Engineer: How does a nanobody grip a site where exposed aromatic rings sit among charged side chains and loop backbone that needs hydrogen-bond partners? That is the problem posed by this thioredoxin family protein from Burkholderiales.

The target is: MPPSRRQFSAALGLAAVGLTAGVPGPASAQVQVRPWPADRPTPPLALRDLQGRTVALAPFRGKVMVLNFWASWCEPCVAEMPSLLRLAERGAAQGLAVLAVNYQEGDAKIRSFLDTVLGEVPDALPVLLDRDGAAARAWTPRVFPSTVLIDRNGRPHTTVVGELDWTGAKADTLLAPLLAAAPR

The starting nanobody is: QVQLQESGGGLVAAGGSLRLSCAASGNTFNIYMMGWYRQAPGKERELVASITRGGNARYADSVKGRFTISRDNAKNTVYLAMASLKPEDTAVYYCAARRRSSSGTIGIDAEYYDYWGQGTQVTVSS

Co-folded model of the target and the binder:
Amino acid sequence: MPPSRRQFSAALGLAAVGLTAGVPGPASAQVQVRPWPADRPTPPLALRDLQGRTVALAPFRGKVMVLNFWASWCEPCVAEMPSLLRLAERGAAQGLAVLAVNYQEGDAKIRSFLDTVLGEVPDALPVLLDRDGAAARAWTPRVFPSTVLIDRNGRPHTTVVGELDWTGAKADTLLAPLLAAAPR
Amino acid sequence: QVQLQESGGGLVAAGGSLRLSCAASGNTFNIYMMGWYRQAPGKERELVASITRGGNARYADSVKGRFTISRDNAKNTVYLAMASLKPEDTAVYYCAARRRSSSGTIGIDAEYYDYWGQGTQVTVSS
């Protein structure tokens, strides 16, 4: 009972106090969305993937990029990973790519962990190796999960700090303007 | 409140072994991660090893292959088995524990640990 009844019960003439209507969803209060500062330069990215290939930002010009930072010991990182994979799979047709940057873990541990959590080491979600942690220090506030949304011109636009359902409405709201912009 | 009590430190010759223990007491139901940090004289405190409630362990590069962290959830105790000790392992070793975050995030720095022990000295002689 939440609180009171809104003024409609004139025939009753009474004091109310508290009635809970529907329960609001609490999830949005846990995710922080921060603009990438206009005067902050784009950090370099050149990391090896699990196949030993070097991955950098420049070849992704024209696509919206979702650059996710995670570790296997990070429980909220693990919780969002299935939805991040689904975003990667459906986003390819929309000109969206997802890269998952692993913080300071070895190939065998990463592969075994992905097999456990996702049932496979997926091609749709490339994993990059931040062995010395330099990418995490340059791209994130050193809090995980952190995800940087990069526009079609290769410019970081938004940092998303915290666990998110990447197939949900909040993710759609964050990505829609980036996906709608024409590449230059 | 949670209290952490370390034990097992001491003086040991290079190449030797020690086993540290850290028992957590108090309201421990919400402890997600436990681990060990160390601080050598004149140095910043650094992560040595941490382990989640589910057993996922992480190690600093300097101790990989020589140290093993383990956890007994029933006793709320974490252990650090240290082998092949070197003089550079000399430090005060601190047990640390972290609650599950309600914010859906985990910070990667020491400042995000909620509880700390008083420390136990490990001295490795040459």

Analyst: Every structure and binding outcome here comes from computer models of the interface, not from measurement. Numbering runs sequentially along each chain, with no antibody scheme. Each variant is built on and compared with the incumbent, the best design so far.

Engineer: Do Tyr32Arg, Ser102Asp and Ile106Met make the binder stickier?

Analyst: No, it is predicted to be far less sticky. In the incumbent, CDR1's Tyr32 hydrogen-bonds to target Trp73's backbone and rests against Glu75. In CDR3, Ser102 grazes target Gln30, while Ile106 covers target Trp73, Cys74 and Pro76 and pairs backbones with Phe144. The variant has no reliable placement, and no single swap can be blamed.

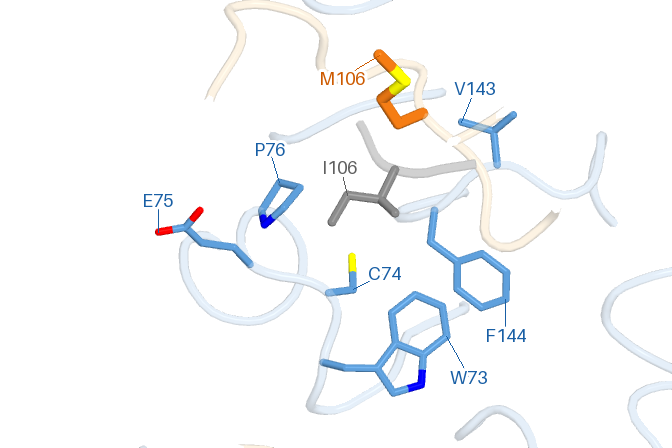
Ile106Met is overlaid on the earlier pose near target Trp73, Cys74, Pro76 and Phe144, with the old side chain gray, the new orange and the target blue. In every panel, a dashed line is a polar contact in that particular model; the text follows the consensus of the predictions, so the two can differ.

Engineer: Which binds more tightly, the incumbent or a variant with Asn56His, Arg100Lys and Ile108Gly?

Analyst: The incumbent, by a wide predicted margin. Its Asn56, in CDR2, hydrogen-bonds to target Ser72 and Lys109, and its Arg100 forms a salt bridge with target Glu75. Its Ile108 nestles among target Trp73, Tyr103, Arg142 and Phe144. Glycine would plausibly leave that space empty, but the variant yields no dependable structure to check.

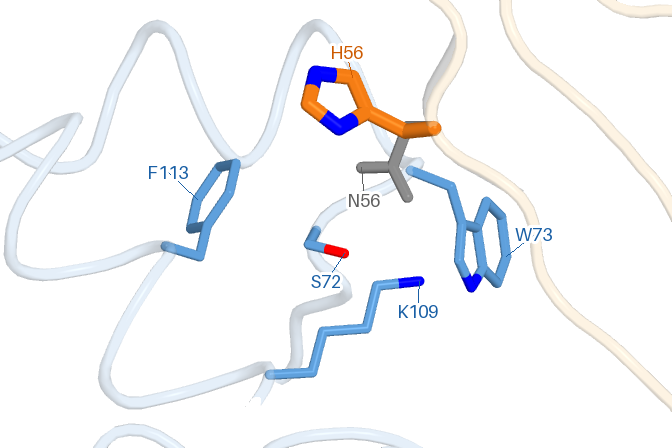
Asn56His is overlaid on the earlier pose beside target Ser72, Trp73 and Lys109.

Engineer: Rate Tyr32Arg, Ser102Arg and Ile106Leu as a modification to binding.

Analyst: Very harmful, the prediction says. The fit around target Trp73 and Pro76 gives way to an uncertain pose. Leucine is as oily as isoleucine but branches differently, which may matter, though the new arginines could also be responsible.

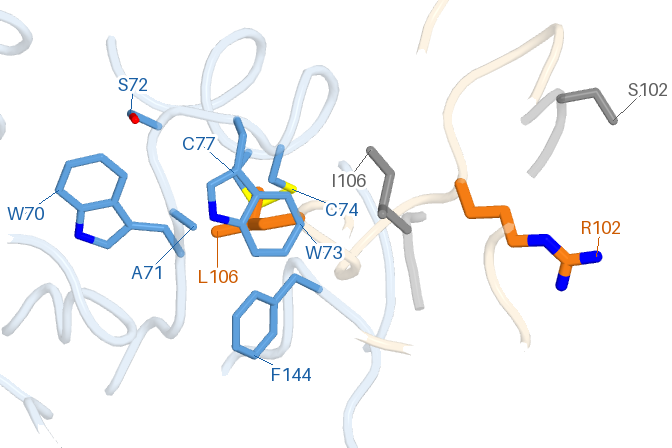
Ile106Leu and Ser102Arg are overlaid on the earlier pose, with target Trp73, Cys74 and Phe144.

Engineer: Should I expect Arg58Leu to boost binding?

Analyst: No, expect a decline. Leucine keeps the contact with target Trp73 but loses arginine's hydrogen bond to target Gln104. The binder shifts: its Lys64 reaches that glutamine's backbone, but its Met33 leaves Trp73 and its Asn56 loses bonds to target Lys109 and the Ser72 backbone. Arginine's polar tip may help position CDR2.

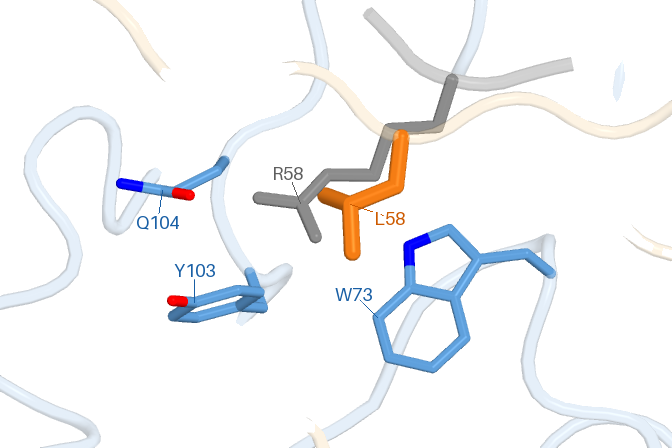
Arg58Leu is shown with target Trp73, Tyr103 and Gln104.

Engineer: Rate Ile108Val: helps, hurts, or neutral?

Analyst: It hurts predicted binding badly. Valine is just one carbon shorter, yet no convincing complex emerges. I infer that isoleucine's full reach is needed among target Trp73, Tyr103 and Phe144, perhaps also steadying its backbone hydrogen bond to target Arg142.

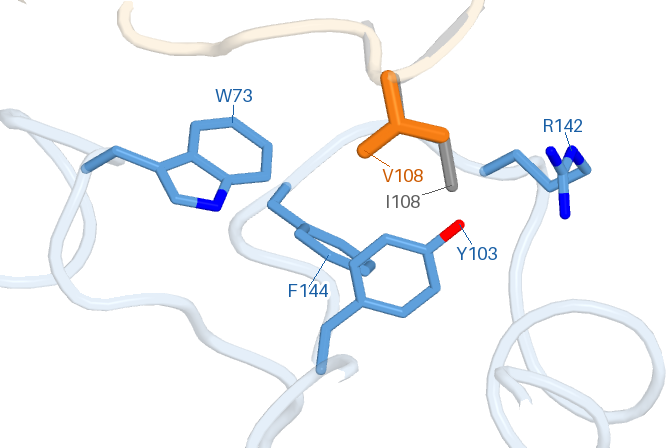
Ile108Val appears among target Trp73, Tyr103, Arg142 and Phe144.

Engineer: Does Ser102Met make the binder stickier?

Analyst: No, less sticky in the model. Serine only brushes target Gln30, whereas methionine lies against target Pro24. The contacts don't explain the decline.

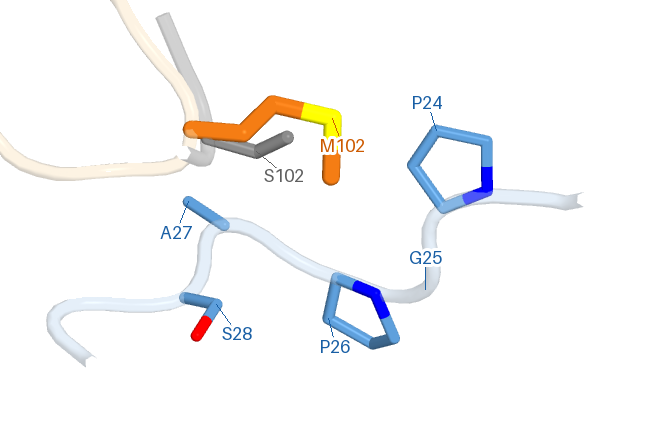
Ser102Met is shown near target Pro24 through Ser28, with the old binder overlaid on the new pose.

Engineer: Compare Asn56Arg with the incumbent: which binds more tightly?

Analyst: The incumbent is predicted to. Arginine lies along target Trp73, Glu75 and Val78, giving up asparagine's hydrogen bonds. The pose moves, so binder Tyr32 and Thr52 bond to Glu75, while binder Tyr32 and Met33 lose their hold on Trp73. The long side chain may be too bulky here.

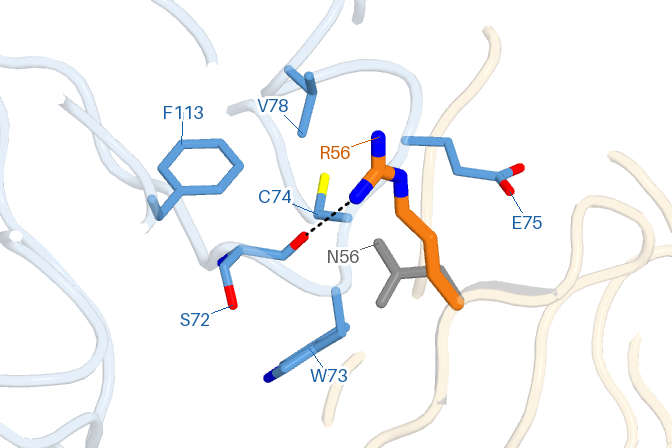
Asn56Arg is shown by target Trp73, Glu75 and Val78, with the old binder overlaid on the new pose.

Engineer: How do you rate Tyr32Arg, Ser102Met and Gly107Asp together?

Analyst: Most likely harmful, as modelled. Binder Arg32 gains a salt bridge to target Glu75, but binder Arg100 loses its own, so the charge pairing is merely traded. In the shifted pose, binder Asn56 leaves target Trp73 and Lys109 and settles against Ser72 and Phe113. The new methionine only skims target Ala27, and the aspartate, like glycine before it, hardly meets target Arg142 and Val143.

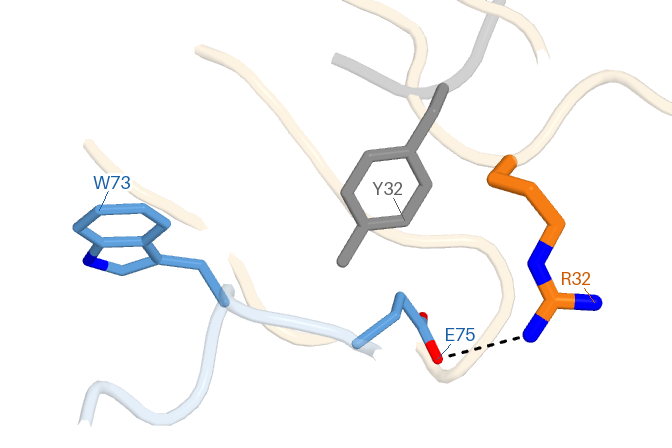
Tyr32Arg is drawn with target Trp73 and Glu75.

Engineer: Should I expect a boost from Arg58Phe, Thr105Trp and Ile108Tyr?

Analyst: No, expect a steep decline. Binder Thr105 normally sits against target Val143 and Val161, and binder Ile108 is already surrounded. Larger rings may crowd both places, and phenylalanine cannot supply the hydrogen bond to target Gln104. Without a trustworthy pose, that remains inference.

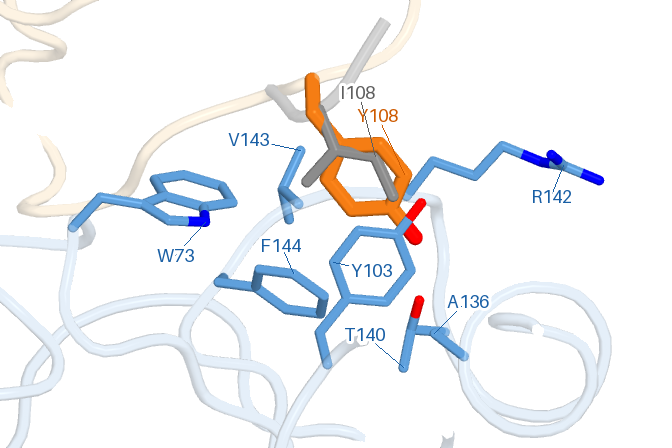
Ile108Tyr is shown with target Trp73, Tyr103, Arg142 and Phe144.

Engineer: Asn56His, Ile106Gly and Ile108Val: does that help, hurt, or neither?

Analyst: It hurts greatly in the prediction, leaving no settled pose. Both isoleucines lose carbon that contacted target Trp73 or nearby residues. Ile108Val was very damaging alone, so this says little about the other swaps.

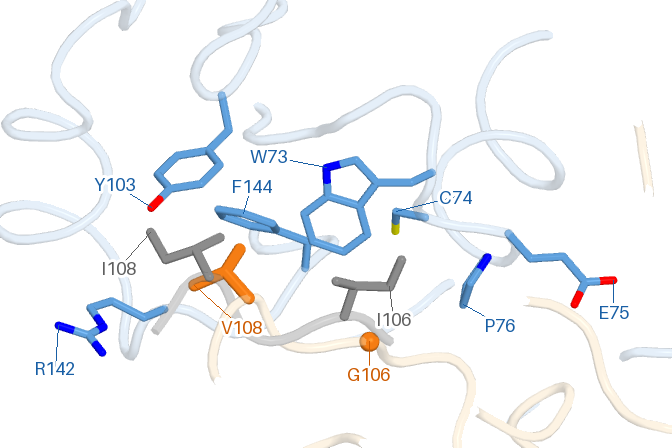
Ile108Val and Ile106Gly appear with target Trp73, Cys74, Pro76 and Phe144.

Engineer: Do Arg98Asp and Thr105Ser make the binder stickier?

Analyst: Yes, it is predicted to be stickier, and becomes the incumbent. Binder position 98 has no stable target contact before or after. Ser105 exchanges threonine's packing against target Val143 and Val161 for light contact with Pro76, Val143, Phe144, Pro145 and Gly162. The binder shifts, its Tyr32 and Thr52 now hydrogen-bonding to target Glu75. Its Tyr32 and Met33 lose their Trp73 contacts, and its Asn56 releases the target Ser72 backbone. The new seating may explain the gain, but neither swap is isolated.

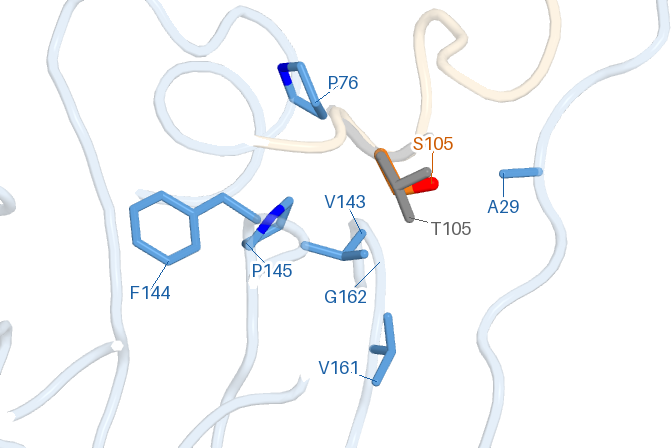
Thr105Ser is shown among target Pro76, Val143, Phe144 and Val161.

Engineer: Which binds more tightly, Tyr112Leu or this new incumbent?

Analyst: The incumbent, by far, according to the model. Binder Tyr112 hydrogen-bonds to target Pro141's backbone and leans on Val143, whereas leucine meets target Arg142 instead. Binder Gly104 also loses its backbone bond to target Glu163. New packing elsewhere, including binder Met33 against target Trp73, apparently cannot compensate.

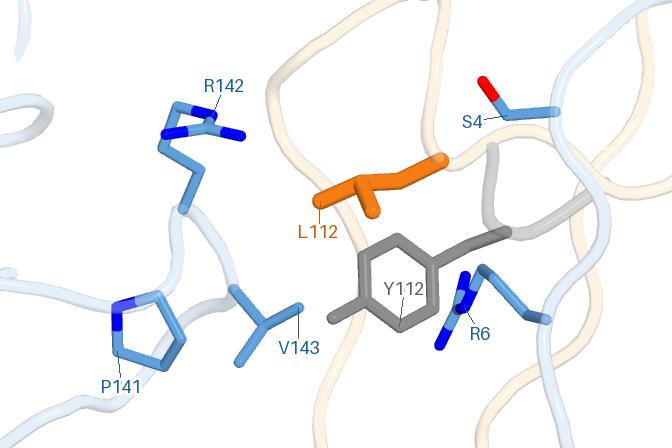
Tyr112Leu is drawn beside target Pro141, Arg142 and Val143.

Engineer: Rate Asn56Ser as a modification to binding.

Analyst: Beneficial, the prediction suggests, and it is carried forward. In the incumbent's pose, binder Asn56 touches and hydrogen-bonds to target Glu75. Serine keeps both interactions and adds contact with target Trp73. A small polar group seems to fit this spot, consistent with arginine's earlier decline.

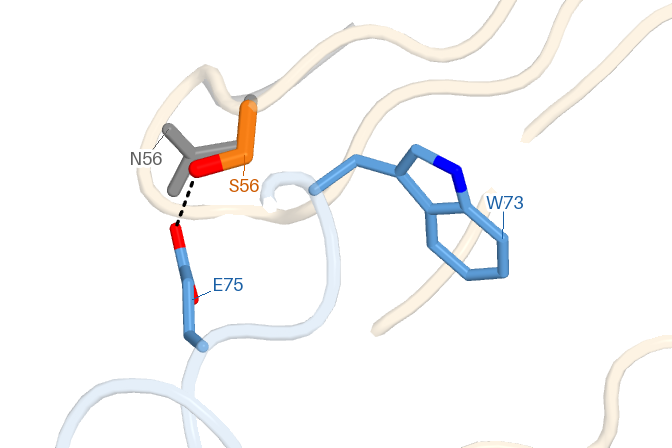
Asn56Ser is shown with target Trp73 and Glu75.

Engineer: Should I expect Ile106Gln with Gly107Ser to boost binding?

Analyst: No, expect a large drop. Glutamine brings a polar amide where isoleucine covers target Cys74 and Pro76. Serine may restrict the loop where glycine passes target Arg142 and Val143. The model cannot place this variant reliably, so either could contribute.

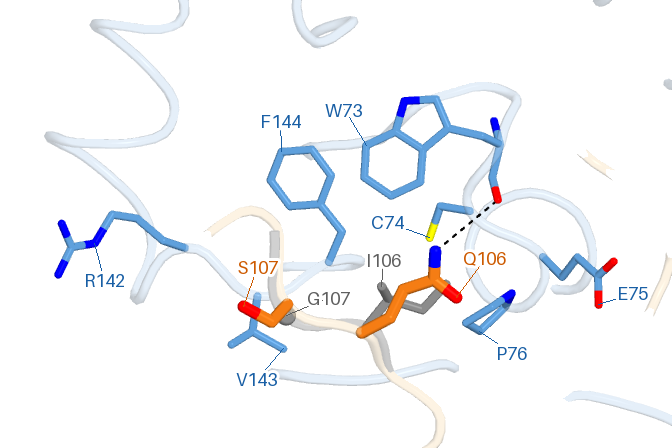
Ile106Gln and Gly107Ser appear with target Cys74, Pro76, Arg142 and Val143.

Engineer: Rate Phe29Ser, Ser103Thr and Asp109Gly: helps, hurts, or neutral?

Analyst: The set helps predicted binding, and all three are kept. Binder position 29 makes no lasting target contact either way. Binder Thr103 brushes target Ala29, where serine brushed Gln30 and Pro76. Binder Gly109 gives up aspartate's salt bridge and packing with target Arg142, retaining only a faint touch. These contacts don't account for the gain.

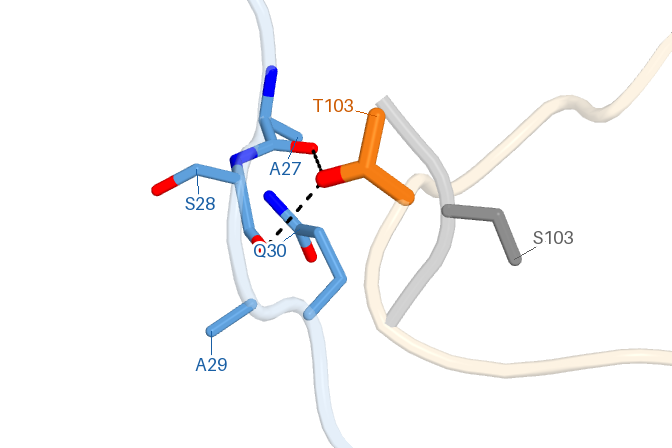
Ser103Thr is shown near target Ala27, Ser28, Ala29 and Gln30.

Engineer: Do Ser105His, Ile106Asp and Gly107Glu make the binder stickier?

Analyst: No, far less sticky by prediction, with no credible pose. Larger side chains replace small ones beside target Val143, and a charge replaces the hydrocarbon over target Cys74 and Pro76. Crowding and the cost of burying charge are both plausible causes.

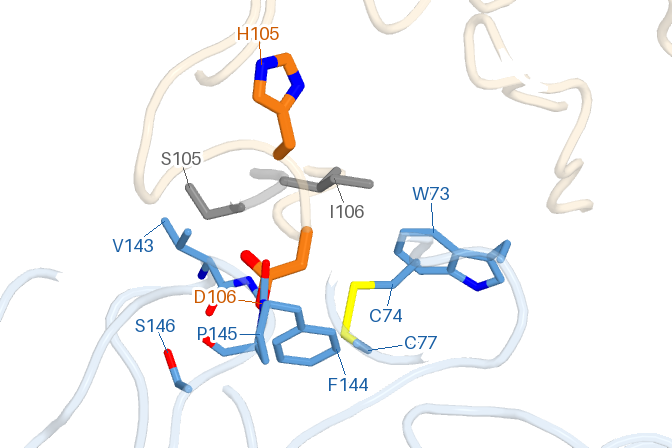
Ile106Asp and Ser105His are overlaid on the earlier pose, with target Trp73, Cys74, Val143 and Phe144.

Engineer: Which design comes out best overall?

Analyst: The one carrying Phe29Ser, Asn56Ser, Arg98Asp, Ser103Thr, Thr105Ser and Asp109Gly. It is predicted to bind far better than the start, with a confidently modelled interface.

Its sequence is: QVQLQESGGGLVAAGGSLRLSCAASGNTSNIYMMGWYRQAPGKERELVASITRGGSARYADSVKGRFTISRDNAKNTVYLAMASLKPEDTAVYYCAADRRSSTGSIGIGAEYYDYWGQGTQVTVSS

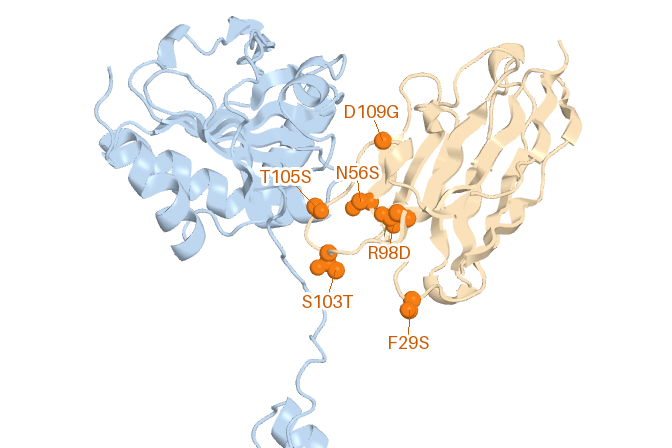
The whole final complex shows the target in pale blue and the binder in pale orange, with side chains that differ from the start as orange spheres.

Engineer: So what does this target want from a binder?

Analyst: The predictions favor a closely fitted hydrophobic CDR3, with Ile106 over target Cys74 and Pro76, and Ile108 among target Trp73, Tyr103, Arg142 and Phe144. The evidence for Ile108 is direct, whereas Ile106 changes only alongside other swaps. The backbones of binder Gly104, Ile106 and Ile108 pair with those of target Glu163, Phe144 and Arg142, respectively.

Around that core, they favor hydrogen-bonding side chains. Binder Tyr32, Thr52 and Ser56 engage target Glu75, and binder Tyr112 bonds to target Pro141. Binder Arg58 lies against target Trp73, and binder Glu111 supplies a salt bridge to target Arg142.

They argue against shortening binder Ile108, placing leucine at 58 or 112, arginine at 56 or methionine at 102. More tentatively, they favor keeping binder positions 105 and 107 small and keeping polar or charged groups out of 106.